# Binder substitutions against a cyclic-phosphate processing receiver domain

The target is a cyclic-phosphate processing receiver domain-containing protein from unclassified Caudoviricetes.

Target sequence: MKIWVDDERPMPWTDGIRDITRIHATTSEEAIQWLEAWRRNNAQRDRPLGYMVDEVSLDHDLGGDDTGMKVLDWMIEHEVWPQELTIHTSNPPARKQMLAAANAEAPEWVNISVIYDHLKKEDSE

Starting minibinder sequence: NIFFIIFQNIKKRLIKLLGDIKEHLKKGGSSGYKEEVNKIGDSLMKEVDENVDKFTEEQLEILDMLLIRIYKEALKIDQ

Structure prediction before any mutation:
Amino acid sequence: MKIWVDDERPMPWTDGIRDITRIHATTSEEAIQWLEAWRRNNAQRDRPLGYMVDEVSLDHDLGGDDTGMKVLDWMIEHEVWPQELTIHTSNPPARKQMLAAANAEAPEWVNISVIYDHLKKEDSE
Amino acid sequence: NIFFIIFQNIKKRLIKLLGDIKEHLKKGGSSGYKEEVNKIGDSLMKEVDENVDKFTEEQLEILDMLLIRIYKEALKIDQ
């Protein structure tokens, strides 16, 4: 399961055959509901789900007072982590804060990275 | 193939349950529907787990994801 948390931009994952396992959440509350649903389903099974949350990708600014930091805070508090946590916000102070919090609190097996798509090919002026 | 028929049967029933929940949410709920949903969902979850050796990894991911979607929608019944 991969979760894209962004109020405006579409998911980058284009493998149409896996649509049911790709989730676009537009609010922190919606993203948390998906993580909670996964956690509860995983706890009720007679087998370990071999399916962790594969990726959560967070924007920071989700409209109004809503932020991706709320999702990260929930993950820290409830000890629910994806295999890959990516931060794709274009807000530099928020990106630094989220990266620092994730690196401090996430288990060592969590791969944490930043998506720099719109920053990587800027010409020098 | 008998294993594919088992997969398709369980998948169809999960999709139907998910659709029924969504329709119920649009109409407004009667009391007790969440308990009925949980009972049906638990039965289908048990069927998935009892037949896990008959599914490919991809098929099992689809069935488990449908169960997750059902629980997520079911949370809304009492909201």
């Amino acid at each position: 399961m991969k979760i894209w948390v962004d109020d405006e931009r579409p998911m980058p994952w284009t493998d149409g055959i896996r649509d049911i396992t790709r989730i676009h959440a537009t609010t922190s509350e919606e993203a948390i509901q998906w993580l909670e649903a996964w956690r509860r389903n995983n706890a009720q099974r007679d087998r370990p789900l071999g399916y962790m949350v594969d990726e959560v990708s967070l924007d920071h600014d989700l409209g109004g007072d809503d932020t991706g930091m709320k999702v990260l805070d929930w993950m820290i508090e409830h000890e629910v982590w994806p295999q890959e946590l990516t931060i794709h916000t274009s807000n530099p102070p928020a990106r630094k804060q989220m990266l620092a919090a994730a690196n401090a609190e996430a288990p060592e097996w969590v791969n944490i990275s930043v998506i720099y798509d719109h920053l990587k090919k800027e010409d020098s002026e | 193939n008998i294993f594919f028929i088992i997969f398709q049967n369980i998948k169809k029933r999960l999709i139907k349950l998910l659709g029924d929940i969504k329709e119920h949410l649009k109409k407004g709920g009667s009391s007790g529907y969440k308990e009925e949903v949980n009972k049906i969902g638990d039965s289908l979850m048990k069927e998935v787990d009892e037949n896990v050796d008959k599914f490919t990894e991809e098929q099992l991911e689809i069935l488990d994801m449908l169960l997750i979607r059902i629980y997520k929608e079911a949370l809304k019944i009492d909201q």

All structures and binding effects here are computational predictions, not laboratory measurements.

## Mutant 1: Asn38Phe + Asp78Lys

Neither Asn38, in the binder's second helix, nor loop residue Asp78 steadily touches the target. What would you anticipate from Asn38Phe + Asp78Lys?

Result: A large predicted improvement, making this the parent sequence. Phe38 packs against target Arg40, Lys78 makes no lasting contact, and binder Lys72 gains a salt bridge to target Glu30. The added packing may help, but neither substitution is tested alone.

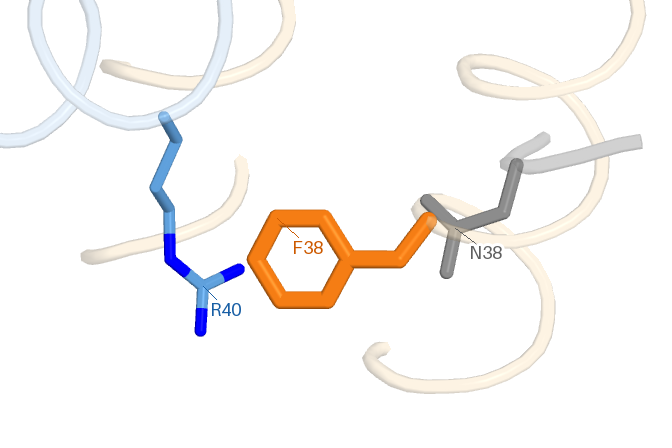
Asn38Phe beside target Arg40, with the old side chain gray, the new one orange and target residues blue. In every panel, a dashed line is a polar contact in that particular model; the text counts only contacts that most of the models share.

## Mutant 2: Lys72Phe

Lys72, in the binder's third helix, pairs with target Glu30 and lies against Gln33 and Trp34. Is Lys72Phe expected to enhance or reduce affinity?

Result: It is expected to enhance affinity and is carried forward. Phe72 packs against all of these residues. An aromatic ring beside Trp34 probably repays the lost salt bridge.

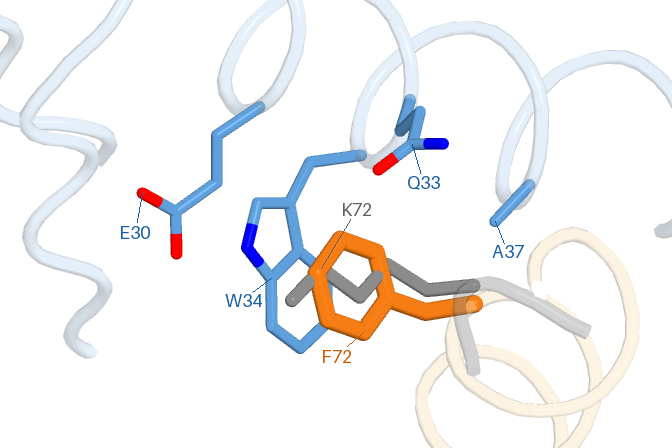
Lys72Phe with target Glu30, Gln33 and Trp34.

## Mutant 3: Met45Lys

Binder Met45, in the second helix, rests against target Gln44 and Arg45. How would Met45Lys affect the bound state?

Result: The modelled bound state is stabilised, and this becomes the parent sequence. Lys45 hydrogen-bonds to the backbone of target Arg40 and Ala43 and packs against Asn41 and Arg45, while binder Asp42 gains a salt bridge to Arg40. The amine likely suits backbone carbonyls that methionine cannot satisfy.

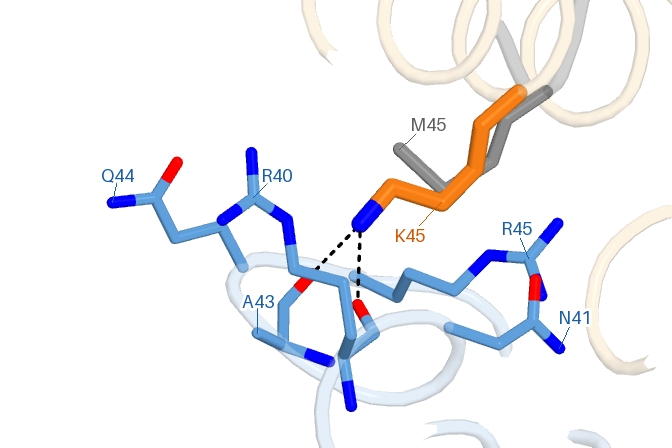
Met45Lys with target Arg40, Asn41, Ala43 and Arg45.

## Mutant 4: Asp49Thr

One turn along, binder Asp49 forms a salt bridge with target Arg45. Would Asp49Thr bind less well than the parent sequence?

Result: No, about as well in the prediction, so the parent sequence stays. Thr49 hydrogen-bonds to the same arginine, apparently an adequate replacement.

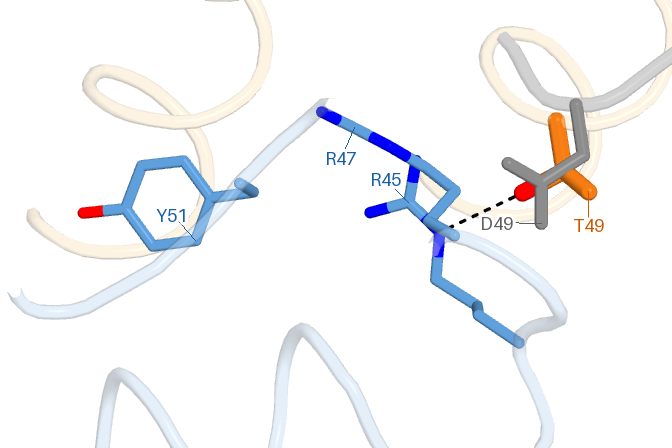
Asp49Thr near target Arg45, Arg47 and Tyr51.

## Mutant 5: Leu60Tyr + Asp64Phe

In the binder's third helix, Leu60 touches target Leu49. Asp64 forms salt bridges with target Arg45 and Arg47, hydrogen-bonds to Asn41 and touches Tyr51. Is Leu60Tyr + Asp64Phe affinity-enhancing, reducing or neutral?

Result: Strongly affinity-reducing in the model, and discarded. Tyr60 hydrogen-bonds to target Arg45, Phe64 meets Trp38 and Asn41, and both touch Tyr51. Losing the carboxylate that pairs with the arginines is a plausible cause, though the substitutions are not separated.

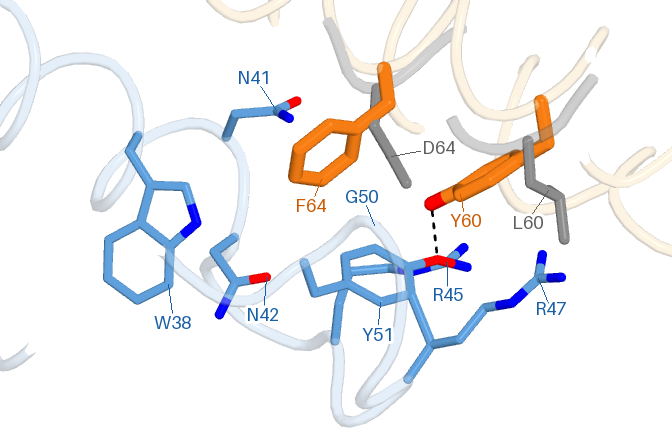
Leu60Tyr + Asp64Phe with target Trp38, Asn41, Arg45, Arg47 and Tyr51.

## Mutant 6: Val52Ala

Val52, in the binder's second helix, leans on target Arg47. What would you anticipate from Val52Ala?

Result: Essentially no predicted change, and valine stays. Alanine still reaches Arg47, suggesting that the extra bulk contributes little.

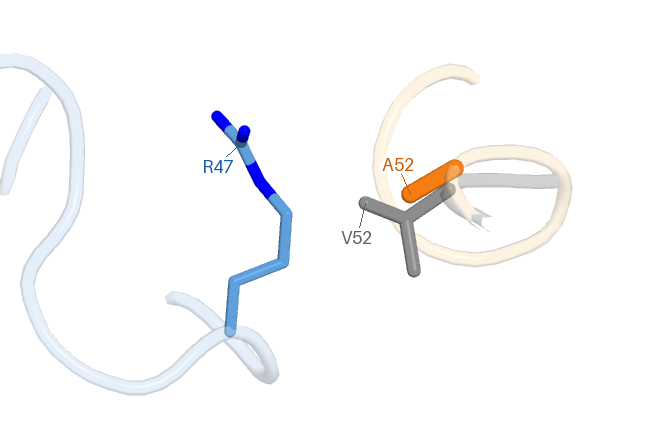
Val52Ala beside target Arg47.

## Mutant 7: Leu67Asn

Leu67, in the binder's third helix, packs against target Asn41. Is Leu67Asn expected to enhance or reduce affinity?

Result: Neither is expected, so leucine stays. Asn67 only grazes Asn41, which suggests this packing is dispensable.

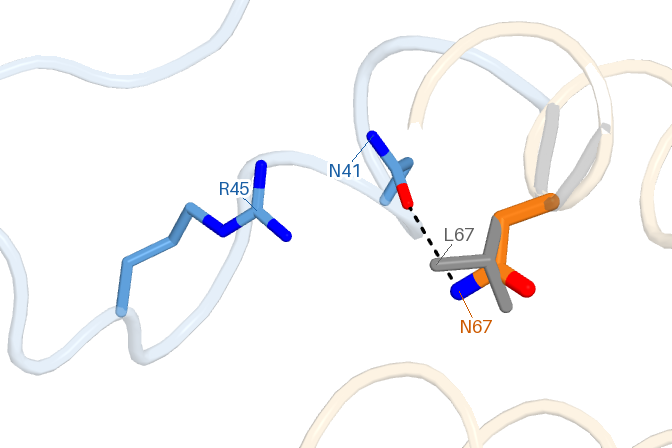
Leu67Asn near target Asn41 and Arg45.

## Mutant 8: Phe38Leu

Binder Phe38 lies against target Arg40. How would Phe38Leu affect the bound state?

Result: Its predicted stability is essentially unaltered, and phenylalanine stays. Leucine also packs against Arg40, so an aromatic ring seems unnecessary.

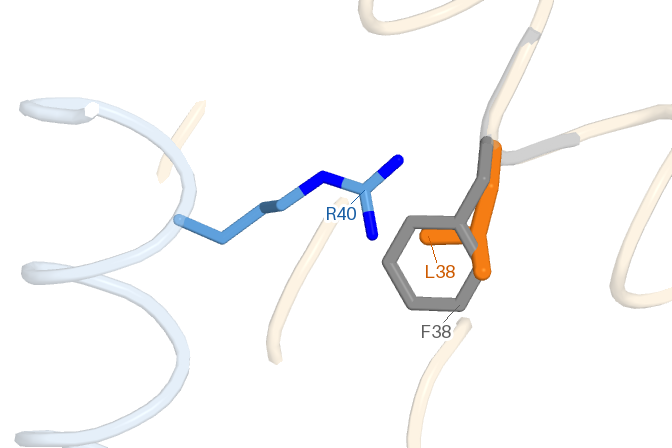
Phe38Leu beside target Arg40.

## Mutant 9: His24Gln + Arg69Tyr

His24, in the binder's first helix, has no stable target contact. Arg69, in the third, hydrogen-bonds to the backbone of target Ile20 and packs against Ile20 and Trp34. Would His24Gln + Arg69Tyr bind less well than the parent sequence?

Result: No, it is predicted to bind about as well, and neither substitution is kept. Gln24 stays clear of the target. Tyr69 preserves arginine's contacts, which may explain the tie, and also reaches target Ile23.

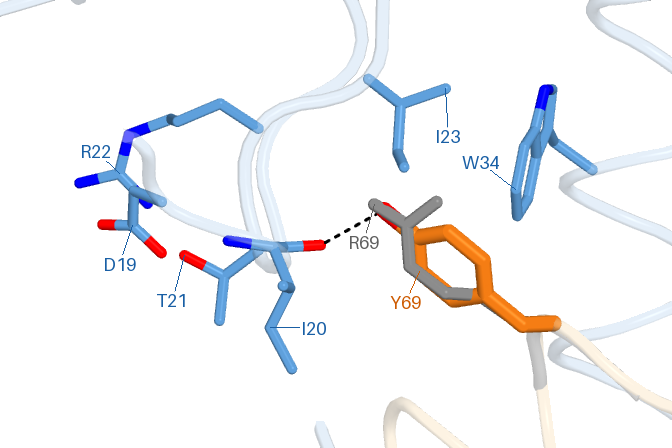
Arg69Tyr with target Ile20, Ile23 and Trp34.

## Mutant 10: Lys45Arg

Binder Lys45 donates hydrogen bonds to the backbone of target Arg40 and Ala43. How would you categorise the effect of Lys45Arg on affinity?

Result: Affinity-reducing in the prediction, so lysine stays. The new arginine trades those bonds for one to target Asn41 and brings its charge close to target Arg45, which loses its salt bridge with binder Asp49. The site seems to need lysine's compact amine, not merely a positive charge.

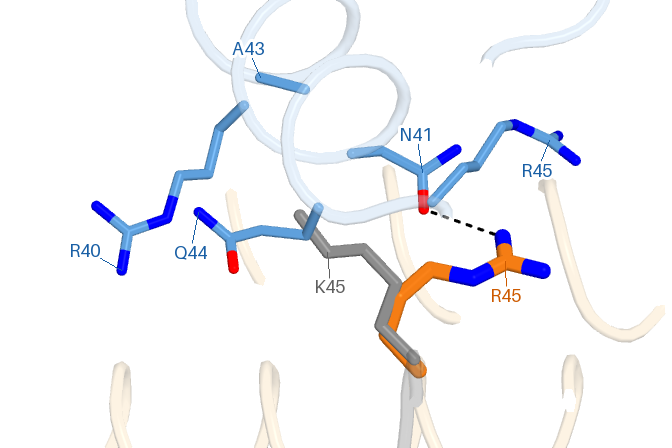
Lys45Arg with target Arg40, Asn41, Ala43 and Arg45.

## Mutant 11: Glu61Ala + Met65Tyr

In the binder's third helix, Glu61 touches target Thr21, and Met65 packs against target Met1, Ile20 and Thr21. What would you anticipate from Glu61Ala + Met65Tyr?

Result: A steep predicted decline, and the pair is dropped. Ala61 just brushes target Tyr51, Tyr65 retains only Ile20, and binder Arg69 loses its backbone hydrogen bond to Ile20. A rigid ring may fit worse than flexible methionine, but trimming Glu61 could also contribute.

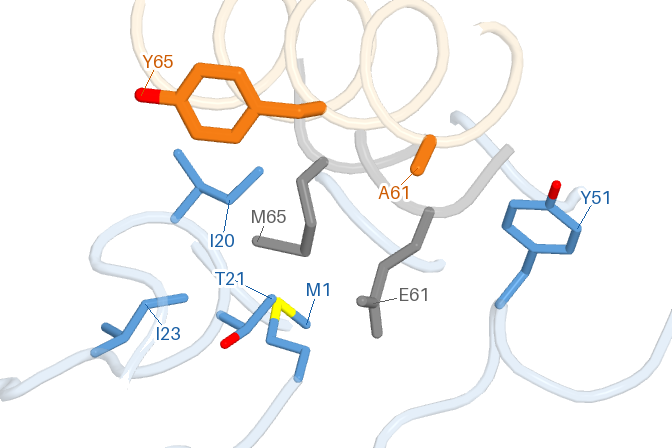
Glu61Ala + Met65Tyr with target Met1, Ile20, Thr21 and Tyr51.

## Mutant 12: Ile62Glu

Ile62, in the binder's third helix, does not consistently touch the target. Is Ile62Glu expected to enhance or reduce affinity?

Result: Neither is expected, and isoleucine stays. Glu62 reaches target Ile20 while binder Arg69 stops packing against it, so the changes may cancel.

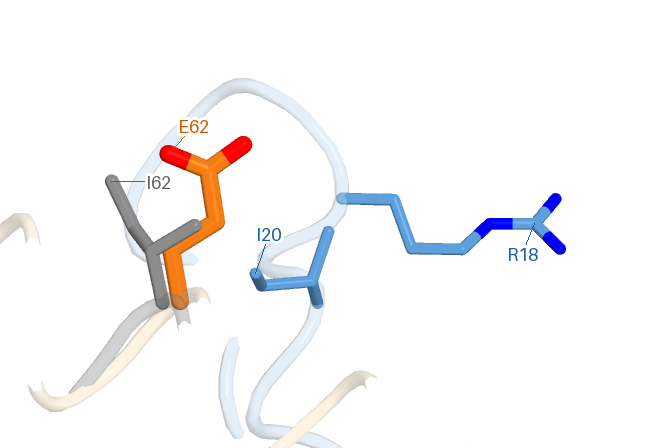
Ile62Glu near target Arg18 and Ile20.

## Mutant 13: Lys76Arg

Lys76, late in the binder's third helix, skims target Gln33. How would Lys76Arg affect the bound state?

Result: The computed bound state is about as stable, so lysine stays. Arginine's contact is equally faint, as might be expected at the edge of the interface.

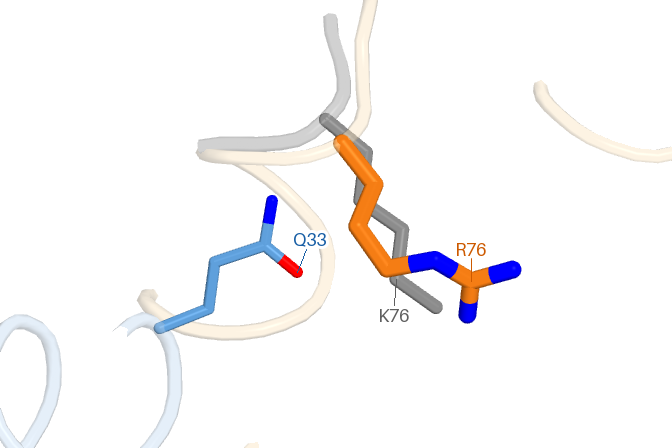
Lys76Arg near target Gln33.

## Mutant 14: Arg69Gln

Binder Arg69 contacts target Trp34 and Ile20, including a hydrogen bond to the Ile20 backbone. Would Arg69Gln bind less well than the parent sequence?

Result: No, about as well in the model, and arginine stays. Gln69 keeps only the Trp34 contact, while binder Glu61 gains a hydrogen bond to target Tyr51. The bond to Ile20 appears optional.

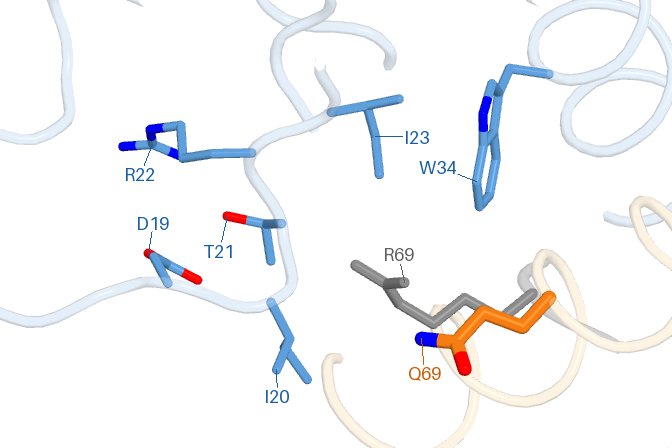
Arg69Gln with target Ile20 and Trp34.

## Mutant 15: Phe72Trp

Binder Phe72 packs against target Glu30, Gln33 and Trp34, and its backbone hydrogen-bonds to Gln33. How would you categorise the effect of Phe72Trp on affinity?

Result: Predicted to be affinity-reducing, so phenylalanine stays. Trp72 still meets Gln33 and Trp34 but loses Glu30 and the hydrogen bond. The larger ring probably seats less well.

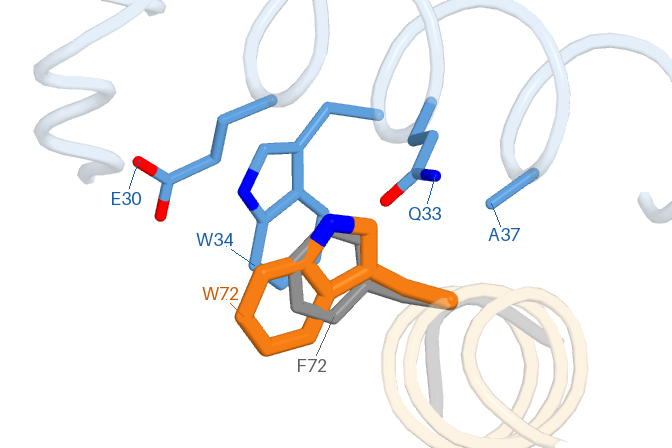
Phe72Trp with target Glu30, Gln33 and Trp34.

## Mutant 16: Phe72Pro

The same binder phenylalanine spans target Glu30, Gln33 and Trp34 from within the third helix. What would you anticipate from Phe72Pro?

Result: A large predicted decline, and it is not kept. Pro72 touches only target Trp34 and Ala37, and binder Phe38, Asp42 and Lys45 lose interactions with target Arg40. Proline lacks a backbone NH and likely distorts the helix, besides removing the aromatic packing.

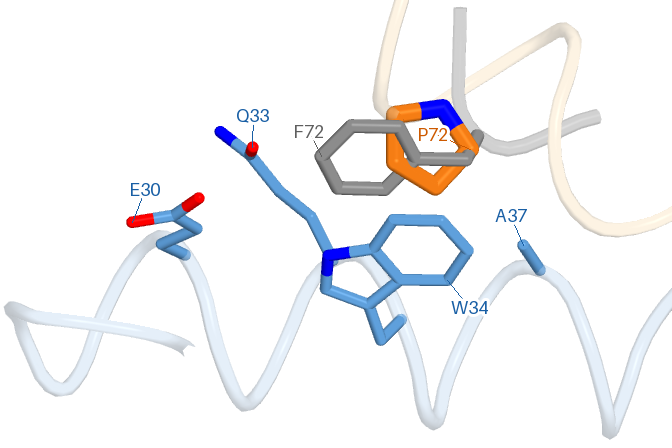
Phe72Pro with target Glu30, Gln33, Trp34 and Ala37.

## Mutant 17: Arg69Tyr

Binder Arg69 lies against target Ile20 and Trp34. Without His24Gln alongside, is Arg69Tyr expected to enhance or reduce affinity?

Result: Neither is expected, and the parent sequence stands. Tyr69 again hydrogen-bonds to the Ile20 backbone and adds packing against target Ile23. With glutamine also tolerated, this position seems permissive.

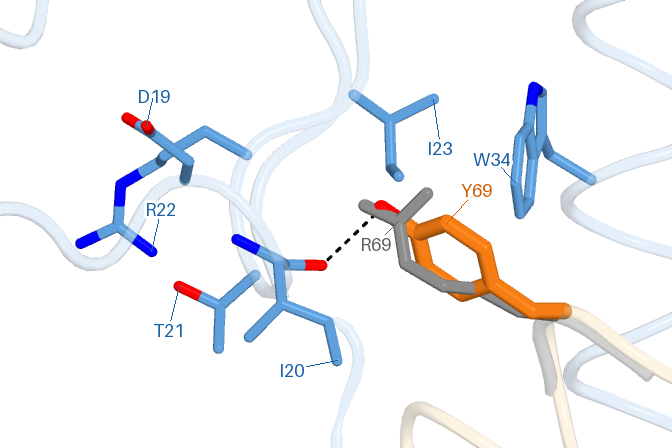
Arg69Tyr with target Ile20, Ile23 and Trp34.

## Mutant 18: Ile68Ala

Ile68, midway along the binder's third helix, nestles among target Met1, Trp34, Ala37, Trp38 and Asn41. How would Ile68Ala affect the bound state?

Result: The modelled bound state is strongly destabilised, so isoleucine stays. Ala68 scarcely reaches Trp34, Ala37 and Asn41 and loses the others. It probably leaves a largely hydrophobic pocket unfilled.

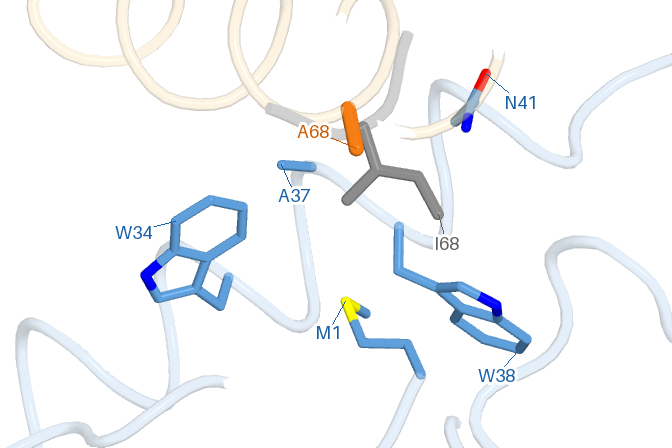
Ile68Ala with target Met1, Trp34, Ala37, Trp38 and Asn41.

## Mutant 19: Gly19Ser

Gly19, in the binder's first helix, makes no regular target contact. Would Gly19Ser bind less well than the parent sequence?

Result: No, it is predicted to bind about as well, and glycine stays. Ser19 is likewise away from the interface, which likely explains the tie.

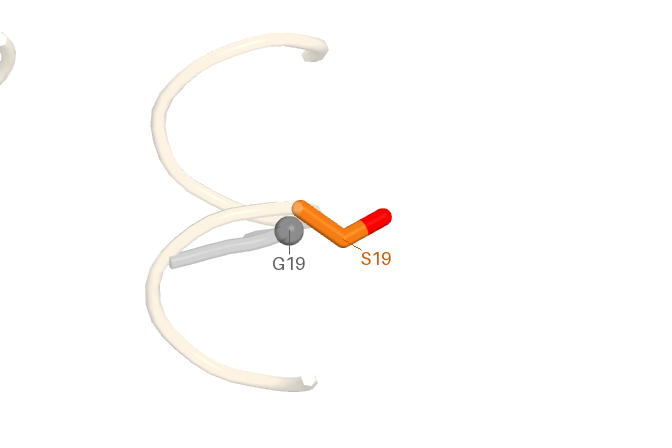
Gly19Ser, with no target residue close enough to be drawn.

## What the target wants from a binder

The best design is mutant 3, carrying Asn38Phe + Met45Lys + Lys72Phe + Asp78Lys. Its interface is confidently modelled, and it is predicted to bind far better than the starting design.

Final sequence: NIFFIIFQNIKKRLIKLLGDIKEHLKKGGSSGYKEEVFKIGDSLKKEVDENVDKFTEEQLEILDMLLIRIYFEALKIKQ

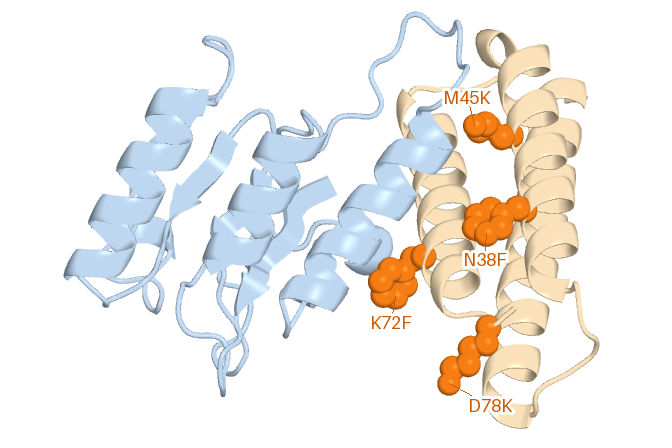
The final complex, with the target pale blue, the binder pale orange and side chains that differ from the start as orange spheres.

The predictions favor a binder whose third helix covers the hydrophobic surface around target Trp34, with a bulky aliphatic residue such as isoleucine at 68 and phenylalanine at 72. On the second helix, they favor lysine at 45 to meet the target backbone at Arg40 and Ala43, and accept phenylalanine or leucine at 38 against Arg40.

On the weaker evidence of paired substitutions, they also favor keeping binder Asp64 opposite target Arg45 and Arg47, and binder Met65 against target Met1, Ile20 and Thr21, along with their binder neighbours Leu60 and Glu61. Binder positions 19, 24, 49, 52, 62, 67, 69 and 76 tolerate the substitutions tried.

The predictions argue against alanine at binder position 68, tryptophan or proline at 72, arginine at 45, and the pairs Leu60Tyr + Asp64Phe and Glu61Ala + Met65Tyr.